Antibody Fv mutants against a GST N-terminal domain-containing protein

Target, a GST N-terminal domain-containing protein from Pseudomonadota: MATELGHKLTLEPIAASPVAPEPHPDLLAVNPLGKVPALQLPSGRVLYGSQVICRYLGQGTPFYPDGDAHWDAVTREALADGLVDAALLARYENHLRPEALRWSDWAKGQMAKVNRALDAMEATRPDAARFDIGDVATGCALGYLDFRYPEIDWRGQYPHLQAFAGIIFARDSFRDTVPA

Starting Fv, numbered sequentially along each chain: VH: EVQLQESGPSLVKPSQTLSLTCSVTGDSNEYNSGSWIRKFPGNKLEYMGYIRYNGVTYYHPSLKSRISITRDTSKNQYYLQLNSVTTEDTATYYCARNSLTYWGQGTSVTVSS VL: DIVLTQSPATLSVTPGDSVSLSCRASQSVYSYLHWYQQKSHESPRLLIKYANELLSGIPSRFSGSGSGTDFTLSINSVETEDFGMYFCQQNFGGQWTFGGGTKLEIK

Modelled complex:
Amino acid sequence: MATELGHKLTLEPIAASPVAPEPHPDLLAVNPLGKVPALQLPSGRVLYGSQVICRYLGQGTPFYPDGDAHWDAVTREALADGLVDAALLARYENHLRPEALRWSDWAKGQMAKVNRALDAMEATRPDAARFDIGDVATGCALGYLDFRYPEIDWRGQYPHLQAFAGIIFARDSFRDTVPA
Amino acid sequence: EVQLQESGPSLVKPSQTLSLTCSVTGDSNEYNSGSWIRKFPGNKLEYMGYIRYNGVTYYHPSLKSRISITRDTSKNQYYLQLNSVTTEDTATYYCARNSLTYWGQGTSVTVSS
Amino acid sequence: DIVLTQSPATLSVTPGDSVSLSCRASQSVYSYLHWYQQKSHESPRLLIKYANELLSGIPSRFSGSGSGTDFTLSINSVETEDFGMYFCQQNFGGQWTFGGGTKLEIK
Repeated sequence: MATELGHKLTLEPIAASPVAPEPHPDLLAVNPLGKVPALQLPSGRVLYGSQVICRYLGQGTPFYPDGDAHWDAVTREALADGLVDAALLARYENHLRPEALRWSDWAKGQMAKVNRALDAMEATRPDAARFDIGDVATGCALGYLDFRYPEIDWRGQYPHLQAFAGIIFARDSFRDTVPA
Repeated sequence: EVQLQESGPSLVKPSQTLSLTCSVTGDSNEYNSGSWIRKFPGNKLEYMGYIRYNGVTYYHPSLKSRISITRDTSKNQYYLQLNSVTTEDTATYYCARNSLTYWGQGTSVTVSS
Repeated sequence: DIVLTQSPATLSVTPGDSVSLSCRASQSVYSYLHWYQQKSHESPRLLIKYANELLSGIPSRFSGSGSGTDFTLSINSVETEDFGMYFCQQNFGGQWTFGGGTKLEIK
């Protein structure tokens, strides 16, 4: 988001884990949930939550269109965020929970949500020329799958998402933020 | 290890239906698609189509009137039917999974009277 | 249809030579171009996906480059096991096509 709008940010990385009993003190000072991301403004005000931060940075821009297009964009954002949430829950269950405590039906349910979300995204026929917050979030969700779920071949199954991603991932904002 | 095996008749008469089965073992990802590819005499490869985990199919336009791909998740199998075959359908048929990452051995099919 | 034109049709080399195989698409396929090797009496084997991503278990002497319409498969120091057919394949936009292949043979 910030790169697309030309905003200048100072990044301060802080580790966060759902299994750590004590989040980093600097993170708790700015976000009571102990989660990333958080944005501190020059005024000292802190915004937290990715959707809040994106809204702050993108309000009044074409990323948040007016009318019915607005509700379409933020609904697609919610779908993309829900995909990532389900994928995170499945990853935590399969990699962080002690093996003796894992609930396989729960993890399968989370992956079913991921796959249904991919089907719904494909059905919307995403348009790389539009590029609103729903498209940004869709691109981020696909990038997350590339990073943590390379075994999911969404490119081979979803031709509209594949074409969309081929264009979107070439943008500087996506190319320069690929996780390692 | 993901392994695929094609099975079916090696000889089919013109105008009949070619039916092949792909049996999959070792694939823990139930959401992978299944594909069919054929190789003609002369080393020409043709992508025939795929089926997604939810039954949605894609068929090559030149085949769409004759082809059917189906699956049986309980048997870990998917199937190719090609109707009204001619001698031009003589080829080695392959099944593949995960966007052509895993291939079967191939099965040679001859269409002749 | 997106046509993939591979060149040369046949490449004769001595083991130890380095070679480059070309695949040209009739329109941009972005990075959705893949390379396969097929030896006699074997199934195709995926070597490189998405233009430059080498699959696990494929020797590091293989590499891929290119985007859009022009793609190259490179083999540094060809070994005797590398002789056979090489196909490019694209899957942009749900239309999957193969190139005509390049035969790599011993000189």

All structures and effects on binding were computed, and none was measured by experiment.

Mutant 1. Change: VH Y53H, VL L54S and VL F92L. Predicted effect on the hold on the target: neither tighter nor looser. In CDR-H2, VH Y53 had rested against target N115 and D119 and hydrogen-bonded to D119; the smaller histidine kept only the bond. In CDR-L3, VL F92 had lain on target A163, whereas leucine just grazed target Q162. VL position 54 had no stable contact either way. Elsewhere, VH Y31 gained packing on target A112, while hydrogen bonds were lost from VH N29, Y31 and N54 to target E151, Q157 and D119, respectively. The contacts did not explain why these losses cost so little. The starting design was kept.

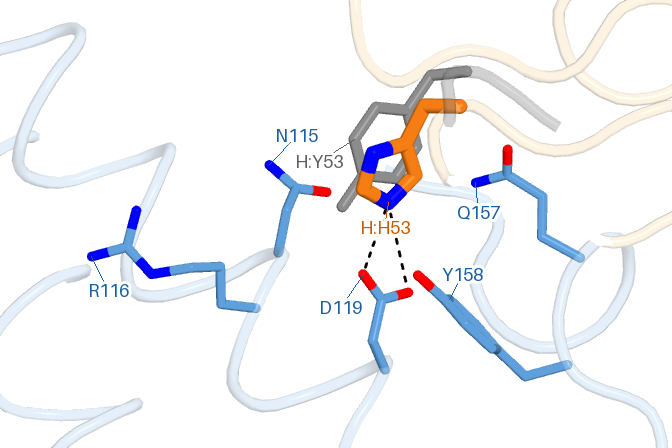
VH Y53H with target N115, R116, D119, Q157 and Y158; in the close-ups the old side chain is gray, the new one orange and the target's residues blue. Each close-up shows one of several predicted models, with close polar atoms joined by dashes; the text counts only contacts that most of the models share.

Mutant 2. The VH Y31F, VH N98I, VL Y32F variant looked like a far worse binder in the model than the best design so far. It could not be placed reliably on the target, so its contacts were unknown. VH Y31 in CDR-H1 had packed against target N115, and VH N98 in CDR-H3 had only brushed target E151 and D153. VL Y32 in CDR-L1 had covered target R155, Q162 and G166 and hydrogen-bonded to the backbone of the last two. Phenylalanine lacks the hydroxyl for such bonds, a plausible cause that could not be separated from the other mutations. None was kept.

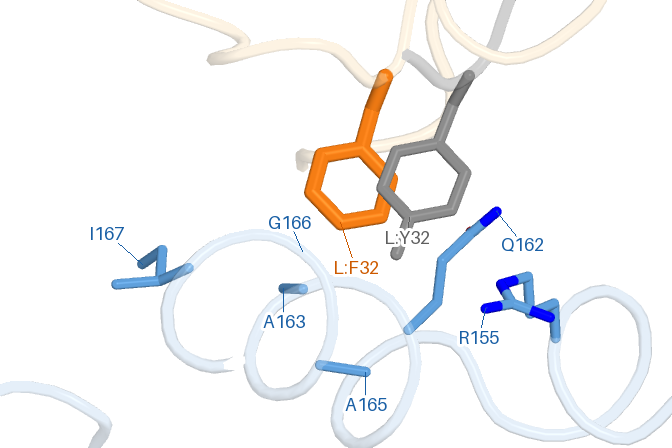
VL Y32F with target R155, Q162, A163, A165, G166 and I167.

Mutant 3. With VH Y58L, VL L33V and VL Y50L in place, the Fv was predicted to outperform the best design so far. In CDR-L2, VL Y50 had packed against target R155, and leucine did the same, suggesting that this contact did not require an aromatic ring. VH position 58 in CDR-H2 went from no stable contact to a light touch on target P159. VL position 33 stayed out of contact. These small differences did not single out a source for the gain. All three mutations were carried forward.

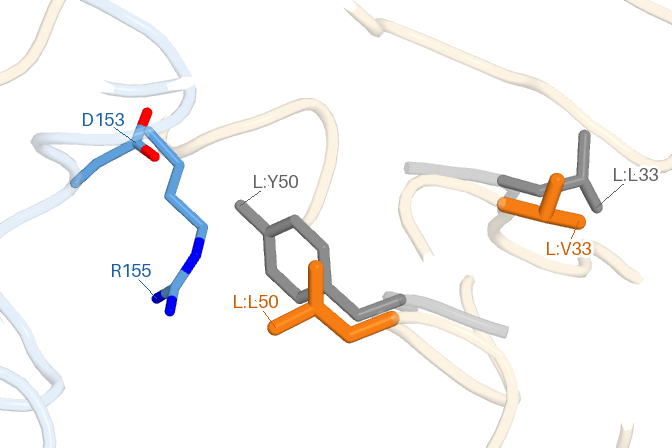
VL Y50L and VL L33V with target D153 and R155.

Mutant 4. For VH S99T, VL Y30D and VL Y32I, the model expected binding to fall sharply. No dependable bound structure emerged. VH S99 in CDR-H3 had hydrogen-bonded to target D153 through both backbone and side chain; threonine retains a hydroxyl but adds a methyl group. VL Y30 in CDR-L1 had lain over target G166 and I167, a nonpolar helical patch that probably suits aspartate poorly. Isoleucine at VL 32 offered neither the reach nor the hydroxyl of tyrosine. Any of these could have contributed, and mutant 3 remained the best design so far.

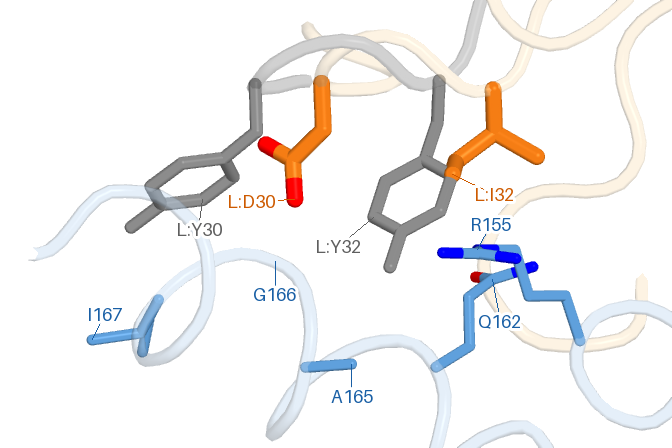
VL Y32I and VL Y30D with target R155, Q162, A165, G166 and I167.

Mutant 5. Variant VH N32F, VH S33M, VL L50M; predicted affinity greatly decreased relative to the best design so far. In CDR-H1, VH N32 had only skimmed target E151 and Q157, and phenylalanine packed against E151. The methionines at VH 33 and VL 50 preserved the packing on target Q157 and R155, respectively. Elsewhere, VH Y53 gained a hydrogen bond to the backbone of target N115. However, the backbone bond from VH Y31 to target Q157 disappeared, as did a salt bridge from VH R52 to target D119 and the packing of VL Y30 on target G166. The added bulk in CDR-H1 may have shifted the Fv on the target. The mutations were dropped.

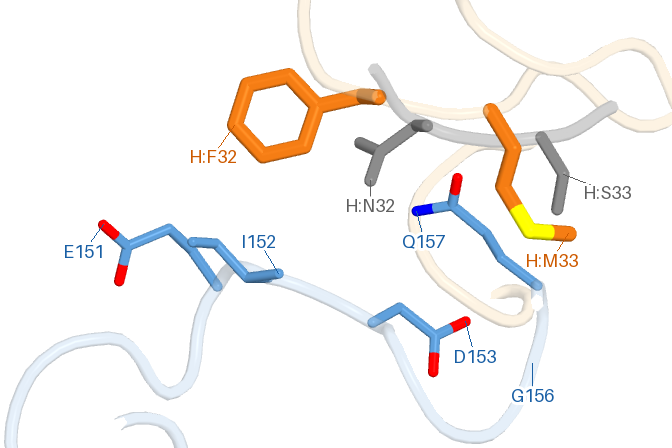
VH S33M and VH N32F with target E151, I152, D153, G156 and Q157.

Mutant 6. Change: VL Y30F. Predicted effect on the hold on the target: tighter. Phenylalanine lay over target G166 and I167 just as tyrosine had. The hydroxyl had made no hydrogen bond to the target, so a plain ring may have matched this nonpolar patch somewhat better. The salt bridge between VH R52 and target D119 was lost here too, which argued that it was dispensable. As the only mutation, VL Y30F accounted for the gain in this background, and it was carried forward.

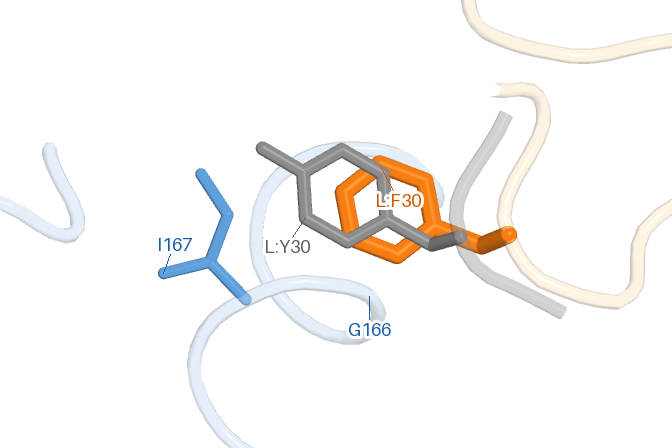
VL Y30F with target G166 and I167.

Mutant 7. The VH Y50S, VL K49T, VL G94M variant looked like a much weaker binder in the model than the best design so far. VH Y50 in CDR-H2 had packed against target Q157 and hydrogen-bonded to its backbone; serine, far shorter, made no lasting contact. The framework residue VL K49 had grazed target P150, and threonine lost that touch. In CDR-L3, methionine at VL 94 packed on target P159 and H160, where glycine had only brushed P159. The new packing did not rescue the mutant, and losing the tyrosine seemed the likeliest cause, though it was not tested alone. Mutant 6 stayed in place.

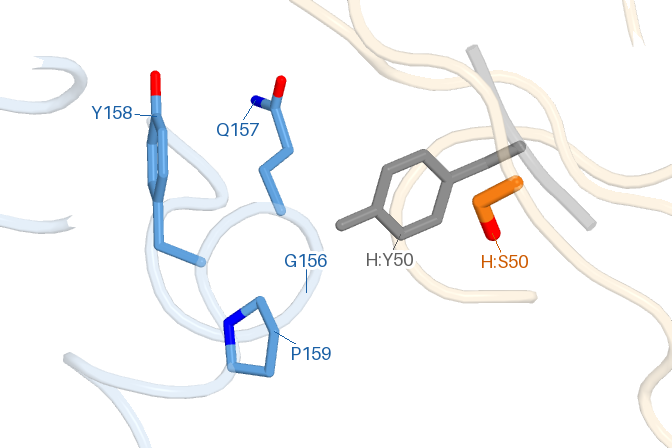
VH Y50S with target G156, Q157, Y158 and P159.

Mutant 8. With VH L100G, VL E53Q and VL F92L in place, the Fv was expected to outperform the best design so far. Neither VH position 100 in CDR-H3 nor VL position 53 in CDR-L2 contacted the target consistently, before or after. Leucine at VL 92 again gave up the packing on target A163 for a faint touch on Q162, and VL W96 stopped packing on target G156. The contacts therefore did not explain the improvement. VL F92L had also appeared in mutant 1 without a net gain, so indirect effects of the other two mutations were possible but unproven. All three were carried forward.

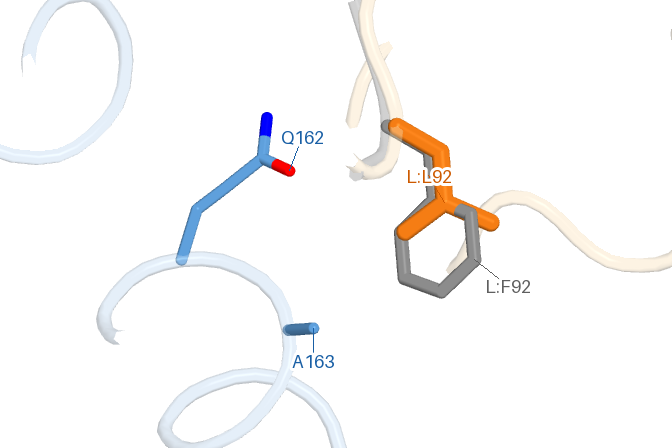
VL F92L with target Q162 and A163.

Mutant 9. For VH Y31I, VL Y32T and VL L50W, the model expected binding to drop steeply. It found no trustworthy placement for the Fv. VH Y31 had packed on target N115 and bonded through its backbone to target Q157, and branched isoleucine may have fitted that spot poorly. Threonine at VL 32 has a hydroxyl, but was probably too short to reach the backbone of target Q162 and G166. Tryptophan at VL 50 may have crowded target R155, where leucine had sufficed. The effects could not be separated, and mutant 8 remained the best design so far.

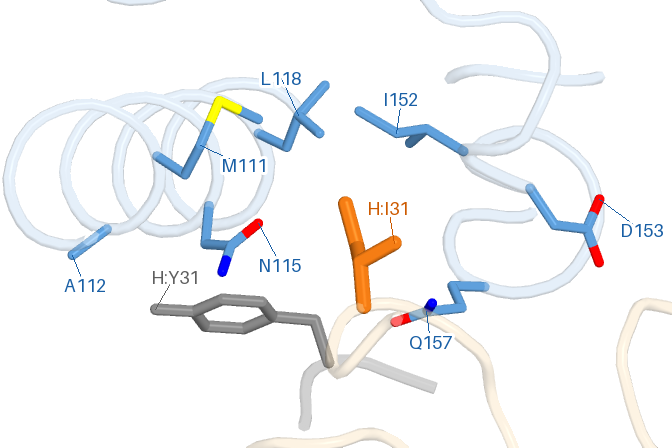
VH Y31I with target M111, A112, N115, L118, I152, D153 and Q157.

Mutant 10. Variant VH R52L; predicted affinity decreased greatly relative to the best design so far. This mutation alone left the model without a reliable complex. In CDR-H2, the arginine had packed along target Q157 and Y158 and hydrogen-bonded to the backbone of Q157. Leucine is shorter and uncharged, and its side chain cannot donate a hydrogen bond. Since the salt bridge to target D119 had already gone in mutant 6, the arginine's value probably lay in its reach and its bond to Q157. VH R52 was retained.

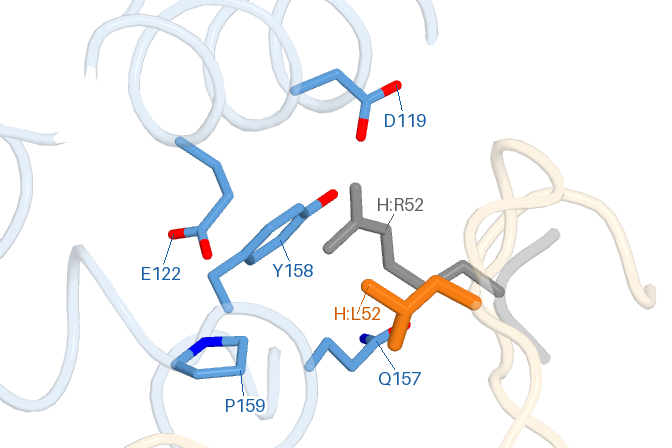
VH R52L, laid onto the earlier design's pose, with target D119, E122, Q157, Y158 and P159.

Mutant 11. Change: VH S99Y, VL Y32L and VL N91D. Predicted effect on the hold on the target: much looser. Tyrosine at VH 99 traded the serine's hydrogen bond to target D153 for packing on target G156. Leucine at VL 32 still packed on target Q162, but lost R155, G166 and the hydrogen bonds to the helix backbone. In CDR-L3, aspartate at VL 91 preserved the asparagine's backbone and side-chain bonds to target Q162. This pointed to VH 99 and VL 32 as the likelier causes, although a cost from the new charge was not excluded. Nothing was carried forward.

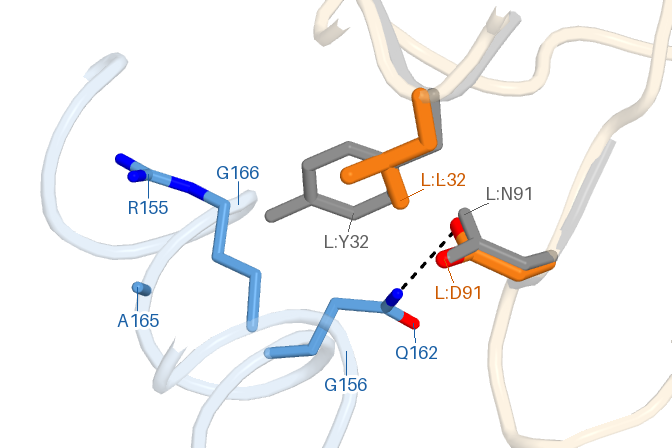
VL Y32L and VL N91D with target R155, G156, Q162, A165 and G166.

Mutant 12. The VH S99R, VL F30N, VL Y32K variant looked, by prediction, like a far poorer binder than the best design so far. Its position on the target was uncertain. Arginine at VH 99 could in principle pair with target D153, but may have been too long for a site where serine had bonded. Asparagine at VL 30 removed the ring from target G166 and I167. Lysine at VL 32 replaced the tyrosine's packing surface with a flexible chain whose positive charge might repel target R155. The mutations were discarded.

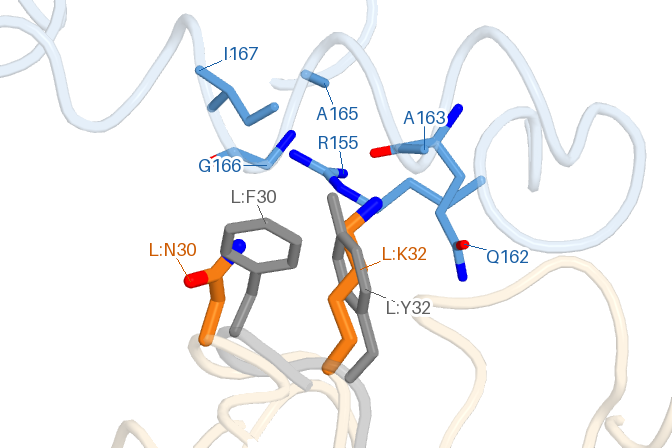
VL Y32K and VL F30N, laid onto the earlier design's pose, with target R155, Q162, A163, A165, G166 and I167.

Mutant 13. With VL G94P in place, the Fv was predicted to underperform the best design so far. Glycine had lightly touched target P159 and Q162, and proline grazed only P159. VL W96 regained its packing on target G156, yet this did not prevent the decline. Proline restricts the backbone and may have strained CDR-L3 beside VL G93, which bonded to target Q162. Methionine here had also been part of a weaker design, mutant 7, consistent with a preference for glycine. VL G94 was retained.

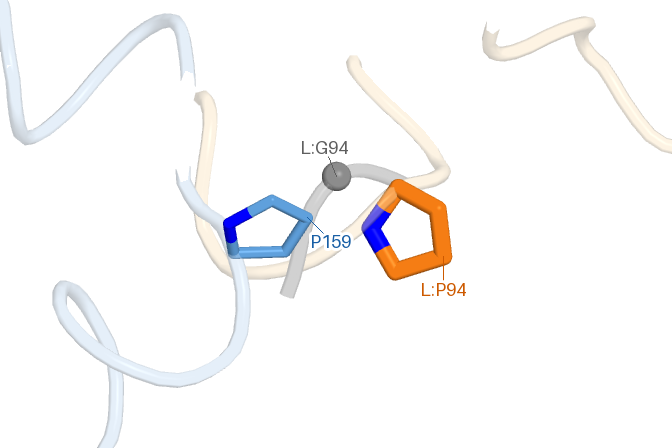
VL G94P with target P159.

Mutant 14. For VH N98R, VL F30Y and VL L92M, the model expected binding to hold about level. VH N98 had only brushed target D153, whereas arginine packed on target E151 and D153 and hydrogen-bonded to the backbone of P150 and E151. Tyrosine at VL 30 covered target G166 and I167 as phenylalanine had, and methionine at VL 92 touched target Q162 as faintly as leucine. Because VL F30Y reversed the mutation of mutant 6, it may have cancelled a gain from the arginine, but this was not tested. The mutations were not adopted.

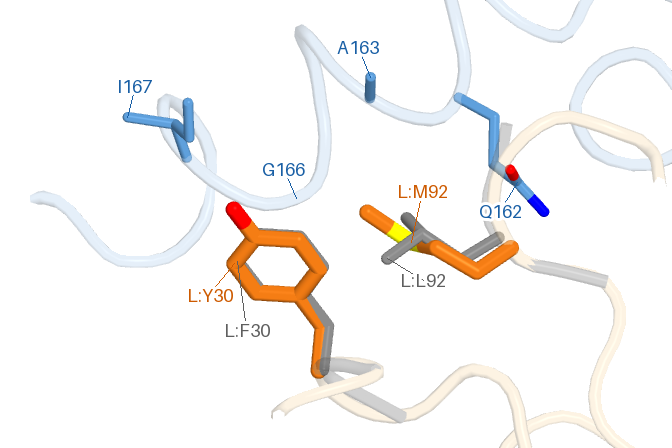
VL F30Y and VL L92M with target Q162, A163, G166 and I167.

The best design overall was mutant 8, carrying VH Y58L and L100G and VL Y30F, L33V, Y50L, E53Q and F92L. It was predicted to bind far better than the starting Fv, with a confidently modelled interface.

Final Fv: VH: EVQLQESGPSLVKPSQTLSLTCSVTGDSNEYNSGSWIRKFPGNKLEYMGYIRYNGVTLYHPSLKSRISITRDTSKNQYYLQLNSVTTEDTATYYCARNSGTYWGQGTSVTVSS VL: DIVLTQSPATLSVTPGDSVSLSCRASQSVFSYVHWYQQKSHESPRLLIKLANQLLSGIPSRFSGSGSGTDFTLSINSVETEDFGMYFCQQNLGGQWTFGGGTKLEIK

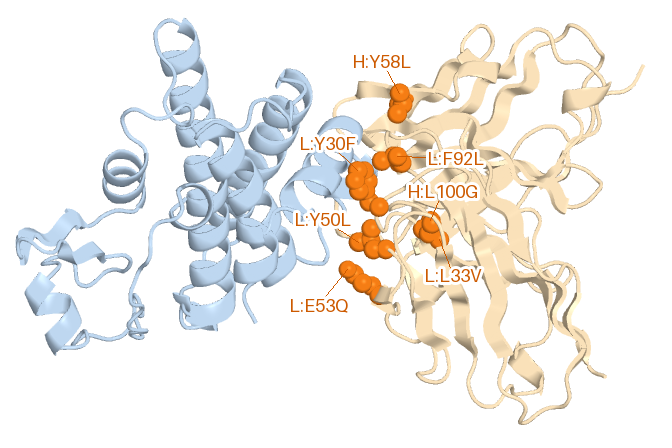
The whole final complex, with the target pale blue, the binder pale orange and the side chains that differ from the start as orange spheres.

The predictions favored a binder that combined packing with hydrogen bonds to the target's backbone. Around target Q157 and Y158, they favored the long, hydrogen-bonding arginine at VH 52, supported at Q157 by VH Y50, a small S33 and the backbone of Y31. VH Y31 and Y53 covered target N115, and VH Y53 and N54 bonded to target D119. At target D153, the small hydroxyl side chain of VH S99 was favored. Along the target helix from Q162 to I167, the preferred arrangement was a tyrosine at VL 32, hydrogen bonds from VL N91 and G93 to Q162, and a nonpolar ring at VL 30. Leucine at VL 50 sufficed against target R155.

The clearest mutations to avoid, each tested alone, were VH R52L and VL G94P. Every mutant that replaced VL Y32, VH Y31, VH Y50 or VH S99, enlarged VH N32 and S33, or put a small polar residue at VL 30 was also predicted to bind far worse, though always in company with other mutations. The predictions favored preserving these positions over adding bulk for extra contacts.